The target is ABC transporter G family member 3 (ABCG3) from Arabidopsis thaliana.

Target sequence: IAWKDLTVTMKGKRKYSDKVVKSSNGYAFPGTMTVIMGPAKSGKSTLLRALAGRLPPSAKMYGEVFVNGSKSHMPYGSYGFVERETQLIGSLTVREFLYYSALLQLPGFLFQKRSVVEDAIQAMSLSDYANKLIGGHCYMKGLRSGERRRVSIARELVMRPHILFIDEPLYHLDSVSALLMMVTLKKLASMGCTLVFTIYQSSTEVFGLFDRICLLSNGNTLFFGETLACLQHFSNAGFPCPI

Starting minibinder: SPEDLQRLAEKIIELTREVFRALLEAKEGDPETALRKIEDLERKLQELEDEIGKYSPEEAKRLQDEVEKLREWLEYIRKLIEELLRE

Predicted complex (target, then binder):
Amino acid sequence: IAWKDLTVTMKGKRKYSDKVVKSSNGYAFPGTMTVIMGPAKSGKSTLLRALAGRLPPSAKMYGEVFVNGSKSHMPYGSYGFVERETQLIGSLTVREFLYYSALLQLPGFLFQKRSVVEDAIQAMSLSDYANKLIGGHCYMKGLRSGERRRVSIARELVMRPHILFIDEPLYHLDSVSALLMMVTLKKLASMGCTLVFTIYQSSTEVFGLFDRICLLSNGNTLFFGETLACLQHFSNAGFPCPI
Amino acid sequence: SPEDLQRLAEKIIELTREVFRALLEAKEGDPETALRKIEDLERKLQELEDEIGKYSPEEAKRLQDEVEKLREWLEYIRKLIEELLRE
Repeated sequence: IAWKDLTVTMKGKRKYSDKVVKSSNGYAFPGTMTVIMGPAKSGKSTLLRALAGRLPPSAKMYGEVFVNGSKSHMPYGSYGFVERETQLIGSLTVREFLYYSALLQLPGFLFQKRSVVEDAIQAMSLSDYANKLIGGHCYMKGLRSGERRRVSIARELVMRPHILFIDEPLYHLDSVSALLMMVTLKKLASMGCTLVFTIYQSSTEVFGLFDRICLLSNGNTLFFGETLACLQHFSNAGFPCPI
Repeated sequence: SPEDLQRLAEKIIELTREVFRALLEAKEGDPETALRKIEDLERKLQELEDEIGKYSPEEAKRLQDEVEKLREWLEYIRKLIEELLRE
């Protein structure tokens, strides 16, 4: 997926459209992790939604988005989008939640739905938790935030997406859980899924796992390129790395 | 008592599983059988909510929240079944 001169405006309360993303350019290669980084209100979530075709009705997009070199819309069901916060059903086990999610989303035979569920469990390193209640309700202890976040991503994997957009996969995770999440996502990308996601901050170990970085501030793309080039860019300019 | 609230939580969990089994019946089996299961589950949910209402809101807050979520699922699944039956 690639984007050129991508601008997103939002209808303001004061009758004026505000540019939230300003003439952004970038790309993500198949099977790689491309990260949109920036502080709050940098436009990273808006850029993510623009690439996924998930902009709200109050937003307008200008510029071009290319999928596999073609100016075409992504086929329905070819991508997944993981919201920053996803509601899980605590009264179900991980396997049950994913199975019923597949039942509601996918046509096809029952055994095909079980197969995609088991694949999603394995891909997100959830095998040890598959028969455990998701929990976190009704005086029932359940999964920790890291496992819960992996379940929310696994829910989208039952659709077998070619491209997965994730809004803040590390949201509210401790450093150990965040590292596990990124290692898991790196492995997922290596199996052929293209990942594009937003991150507010990362540790040095997590940063090293990213293939490409799109650095945003106030809607402007400050840097786009490979991870090593990002470090050299800011070191050469004498600024602290914003990550 | 804490044991009573725990028992109610276990009832909510079992009822939730039955609701999703009814969804499976509706989509893979007989929607009329699934509708009858949903009607029975709606009755059981009301009985459970009445039992939870015997406790103060502070004691039963989490249980009440889960009952409301389950009611939303029941309404959704009932509408799905009714749509299937019109076809």

Every structure and outcome here is a model's prediction, and none has been measured experimentally.

Where does the binder variant with Thr16Val and Glu66Leu land relative to the starting design? Far below it in predicted binding. In the starting binder, Thr16 on helix 1 rests against target Ser91, and Glu66 on helix 3 lies against target His137 and Cys138. With both made hydrophobic, the binder can no longer be placed reliably on the target. At least one site may need its polar group, but the paired swaps cannot show which. The starting design remains the running best.

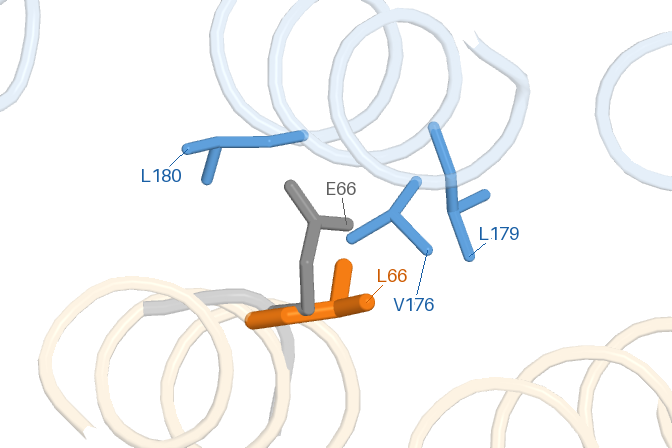
Glu66Leu near target Val176, Leu179 and Leu180, with the old binder laid onto the new pose, the old side chain gray, the new one orange and target residues blue. These views use one predicted model apiece and draw its polar contacts as dashes; some don't hold up in repeat predictions, and the text doesn't count them.

What do Glu25Leu, Glu28Met and Glu83Phe together do to target engagement? They are predicted to strengthen it. Binder Glu28, on helix 1, touches target Leu103 and forms a salt bridge with target Lys113, whereas Met28 has no lasting partner. Binder positions 25 and 83 make no stable contact before or after, so the contacts do not explain the gain. Removing three negative charges may help, though no single swap can take the credit. All three carry forward.

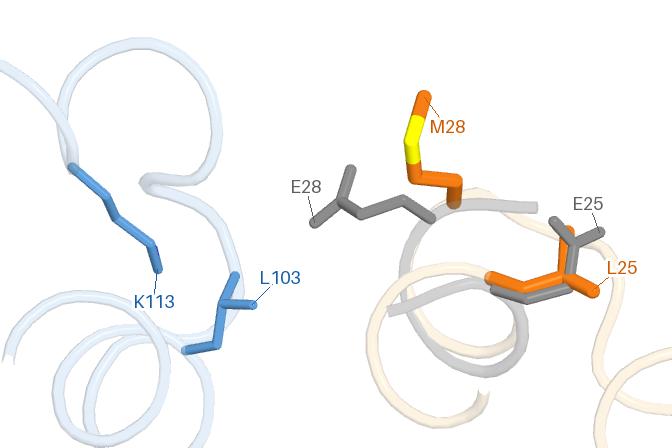
Glu28Met and Glu25Leu, with target Leu103 and Lys113.

Is it true that the variant with Met28Gln and Tyr76Leu binds about as well as the running best? No, it is predicted to bind worse. Neither side chain at binder position 28 holds on to the target. On helix 3, binder Tyr76 grazes target Leu104, and the shorter leucine loses that touch, which may contribute to the decline. The variant is dropped.

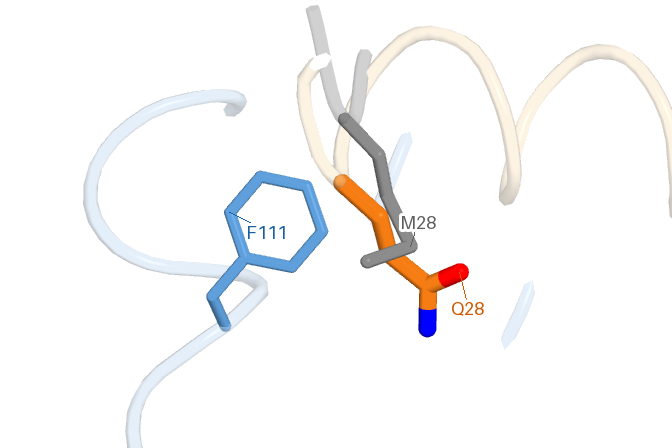
Met28Gln, with target Phe111.

Where does pairing Met28Gln with Leu80Phe leave the design? Below the running best, by prediction. Binder Gln28 now meets target Leu110, but Phe80 on helix 3 loses the light contact that Leu80 has with target Leu104. Binder Arg62 also comes away from target Cys138. The bulkier ring may shift how helix 3 sits, although its effect is not isolated. Neither swap is kept.

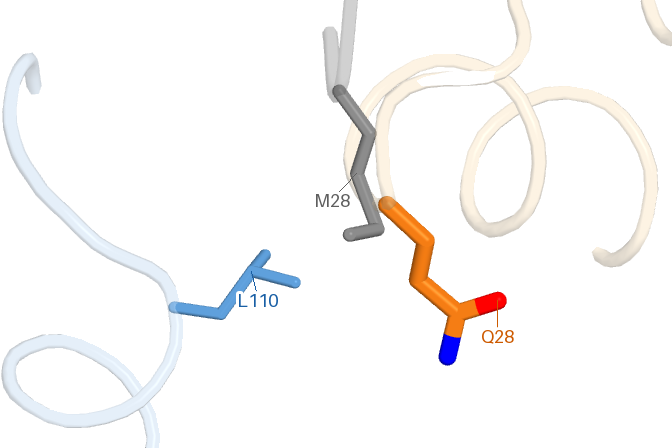
Met28Gln, with target Leu110.

What consequence would you expect from Met28Gln with Tyr76Trp? Weaker engagement is predicted. The binder's larger Trp76 ring settles against target Leu104, which tyrosine only skims, and binder Gln28 brushes target Leu110, where methionine has no stable contact. These gains leave the decline unexplained and show that more contact need not make a better design. The running best stands.

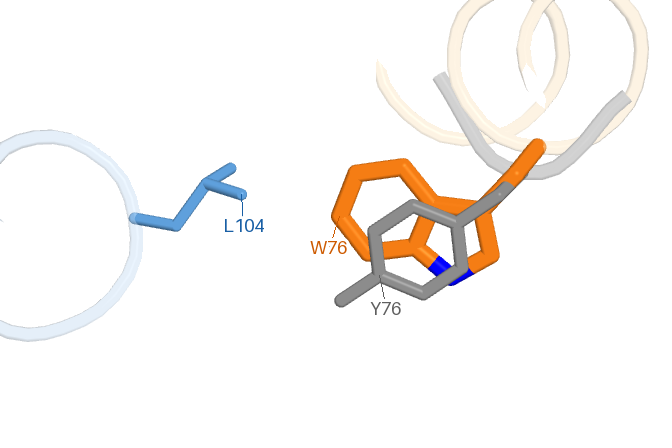
Tyr76Trp, with target Leu104.

True or false: the variant with Met28Gln and Lys69Arg binds about as well as the running best? False, narrowly: it is predicted to bind slightly better. Neither position has a lasting target contact before or after, and the differences appear elsewhere. Binder Ile12 gains target Cys138, binder Leu24 moves from target Leu103 to Tyr99, and binder Arg62 moves from target Cys138 to Tyr139. A subtle reseating of the helices may account for the small gain. Both swaps carry forward.

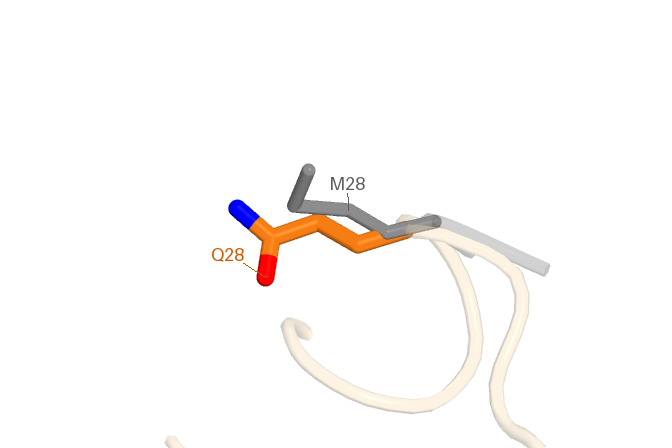
Met28Gln, with no target residue close enough to be drawn.

How does the variant with Lys27Arg and Arg69Lys compare with the running best? Its predicted binding is slightly lower. Binder Lys27, on helix 1, both lies against target Leu103 and hydrogen-bonds to its backbone. Arginine keeps the bond but loses the packing, perhaps because its broad, flat tip fits less neatly. Binder position 69 still has no stable partner, while binder Ile12 and Arg62 lose target Cys138 and Tyr139, respectively. Either swap could be responsible, and both are discarded.

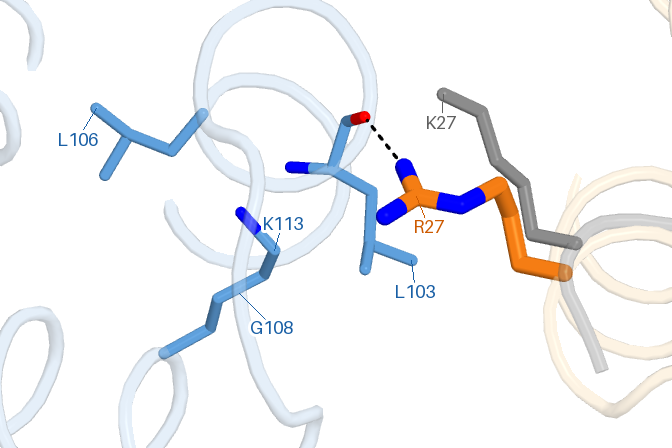
Lys27Arg, with target Leu103, Leu106, Gly108 and Lys113.

What happens to engagement with Arg21Leu and Arg69Lys? It is expected to weaken. Binder position 21, on helix 1, only grazes target Tyr100 with either side chain, so leucine seems to add hydrophobic surface without burying much of it. Binder Thr16 gains target Leu92 and binder Leu24 regains target Leu103, but binder Ile13 loses target His137 and binder Arg62 loses target Tyr139. This mixed picture points to no single cause, and the running best is unchanged.

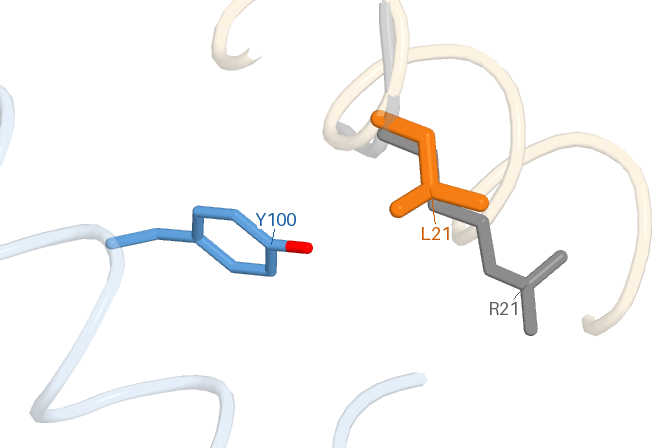
Arg21Leu, with target Tyr100.

Is it true that the variant with Leu5Phe and Arg69Lys matches the running best? Yes, their modelled binding is about equal. Near the start of helix 1, binder Phe5 sits against the ring of target Tyr139, which leucine only just reaches. Meanwhile, binder Ile12 and Ile13 lose target Cys138 and His137, respectively. The gain and losses may offset each other, and the swaps are not retained.

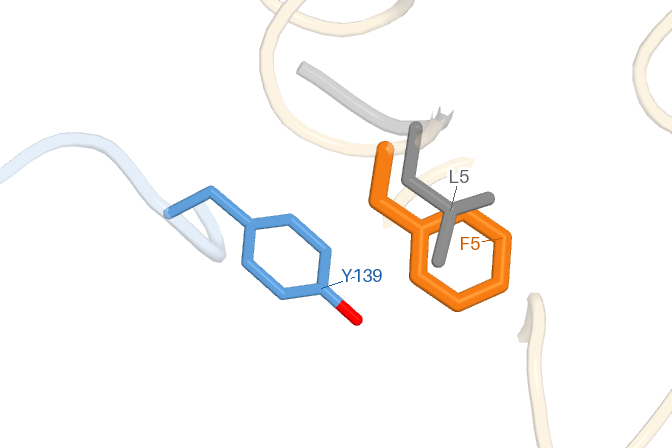
Leu5Phe, with target Tyr139.

Where does the variant with Val19Leu and Arg62Tyr land? Above the running best in predicted binding. On helix 3, binder Arg62 hydrogen-bonds to the backbone of target Gly136 and touches target Tyr139. Tyrosine instead lies against target His137 and Cys138 in the same loop. Helix 1 adjusts too: binder Gln6 and Ala9 meet target Tyr139, with Gln6 bonding to its backbone, while binder Ala9 and Ile12 leave target Cys138 and binder Ile13 leaves target His137.

The aromatic ring plausibly gives this loop a better surface to rest on. Binder position 19 has no stable target contact either way, but leucine could help through the binder's own packing, so the credit belongs to the pair. Both carry forward.

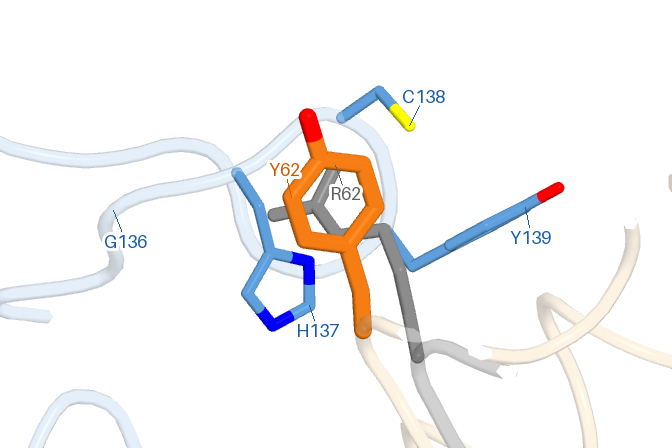
Arg62Tyr, with target Gly136, His137, Cys138 and Tyr139.

What does Glu66Met alone do to engagement? It is predicted to weaken it greatly. Binder Glu66 hydrogen-bonds to target His137 and nestles against both that residue and target Met140. Methionine keeps only the Met140 contact. Binder Gln6 also stops packing against target Tyr139, and binder Ala9 and Ile12 lose target Met140. The carboxylate probably anchors this loop in a way a hydrophobic side chain cannot, which also fits the large drop in the variant containing Glu66Leu. The binder keeps Glu66.

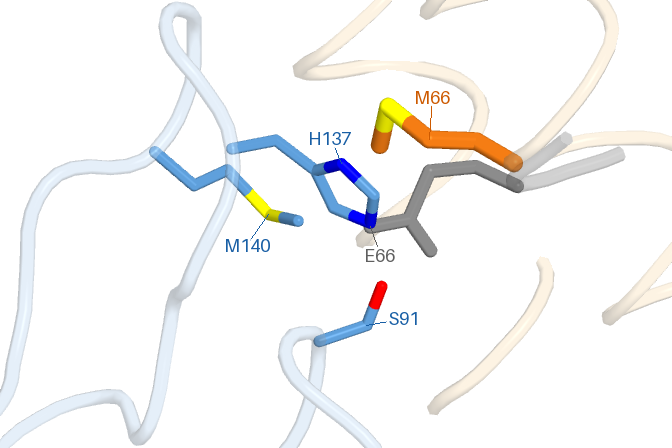
Glu66Met, with target Ser91, His137 and Met140.

True or false: the variant with Leu19Val, Tyr62Arg and Arg69Glu binds about as well as the running best? False, it is computed to bind worse. The restored binder Arg62 touches target Cys138 but not His137. Binder Arg69 rests against target Gln87 in the running best, whereas glutamate only skims target Gln87 and Leu88. Binder Leu63 gains target Cys138, but helix 1 loses its Gln6 hydrogen bond and Ala9 contact with target Tyr139, and its Ile12 contact with target Met140. Undoing the helpful pair at 19 and 62 could explain the decline, leaving the role of the charge reversal uncertain. None of these swaps is kept.

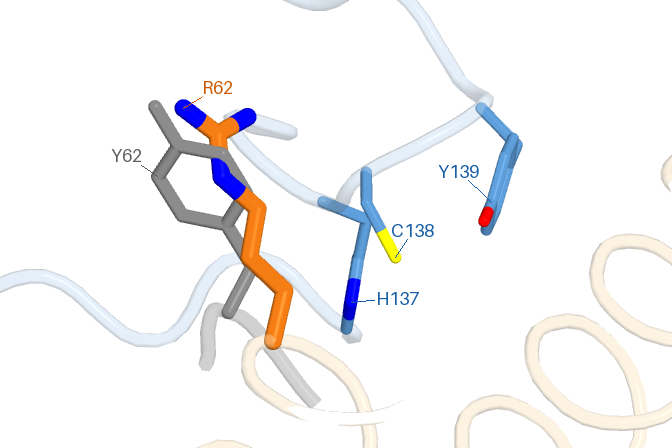
Tyr62Arg, with target His137, Cys138 and Tyr139.

Where do Glu14Arg and Glu59Arg put the design relative to the running best? On par, by prediction. Binder position 14 has no lasting target contact with either charge, and position 59 only brushes target Tyr139, so both seem tolerant. Binder Leu23, Leu24 and Lys27 lose their packing against target Leu103 without an evident net cost. The running best stays.

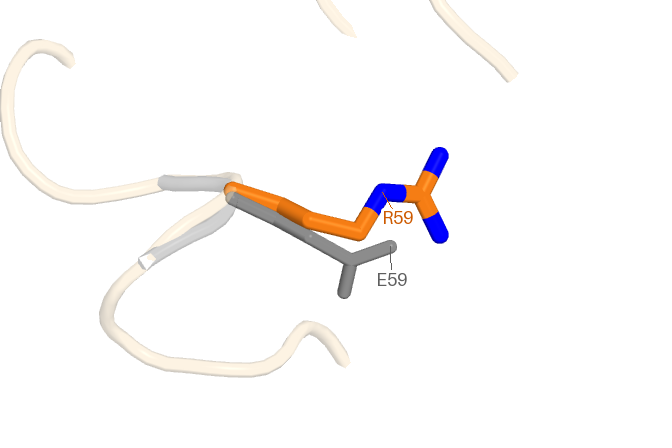
Glu59Arg, with no target residue close enough to be drawn.

How does Arg69Lys by itself affect engagement? Essentially no change is predicted. Lysine gives up the contact with target Gln87, and binder Gln6 and Ala9 stop packing against target Tyr139 and Met140, respectively. Those contacts appear dispensable here, which cautions against crediting arginine alone for the earlier slight gain. The binder retains Arg69.

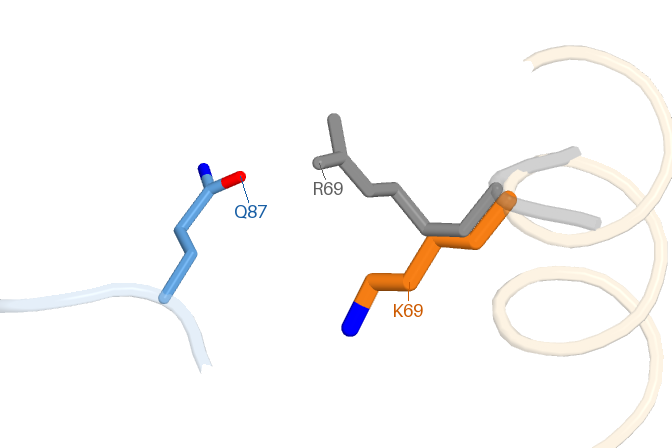
Arg69Lys, with target Gln87.

The overall best design is: SPEDLQRLAEKIIELTRELFRALLLAKQGDPETALRKIEDLERKLQELEDEIGKYSPEEAKYLQDEVERLREWLEYIRKLIEFLLRE

It differs from the start by Val19Leu, Glu25Leu, Glu28Gln, Arg62Tyr, Lys69Arg and Glu83Phe. It is predicted to bind far better, and its interface is modelled with moderate confidence.

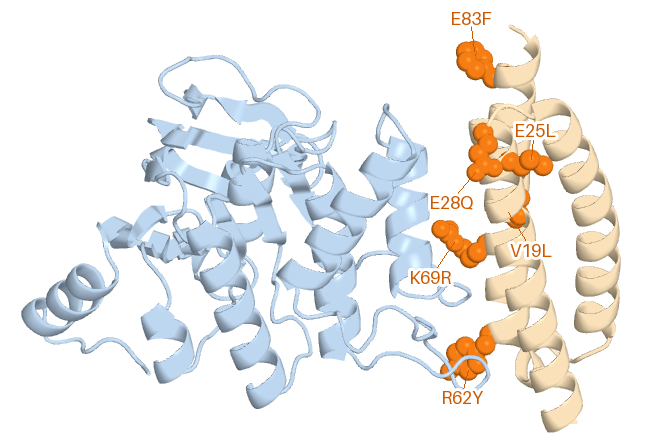
The whole final complex, with the target pale blue, the binder pale orange and side chains that differ from the start as orange spheres.

The predictions favor a binder that holds the target's His137 to Met140 loop with two helices. The clearest preference is for glutamate at binder position 66, hydrogen-bonded to target His137. An aromatic Tyr62 is favored in combination with Leu19 in the binder. Binder Leu5, Ala9, Ile12, Ile13 and Leu63 supply nonpolar packing around the loop, and binder Gln6 bonds to its backbone.

Further along, hydrophobic binder Phe20, Leu23, Leu24 and Trp73 cover a patch including target Ile89, Leu92, Tyr100, Leu103 and Leu104. Binder Thr16 meets target Ser91, and binder Arg17 pairs with target Glu96. None of these is varied alone, so their roles are inferred from the modelled structure. Binder Lys27 bonds to the backbone of target Leu103, and binder position 69 accepts arginine or lysine.

Above all, the predictions argue against a hydrophobic side chain at binder position 66. More tentatively, because these come with other swaps, they disfavor binder Val16, Leu21, Phe80 and either leucine or tryptophan at 76.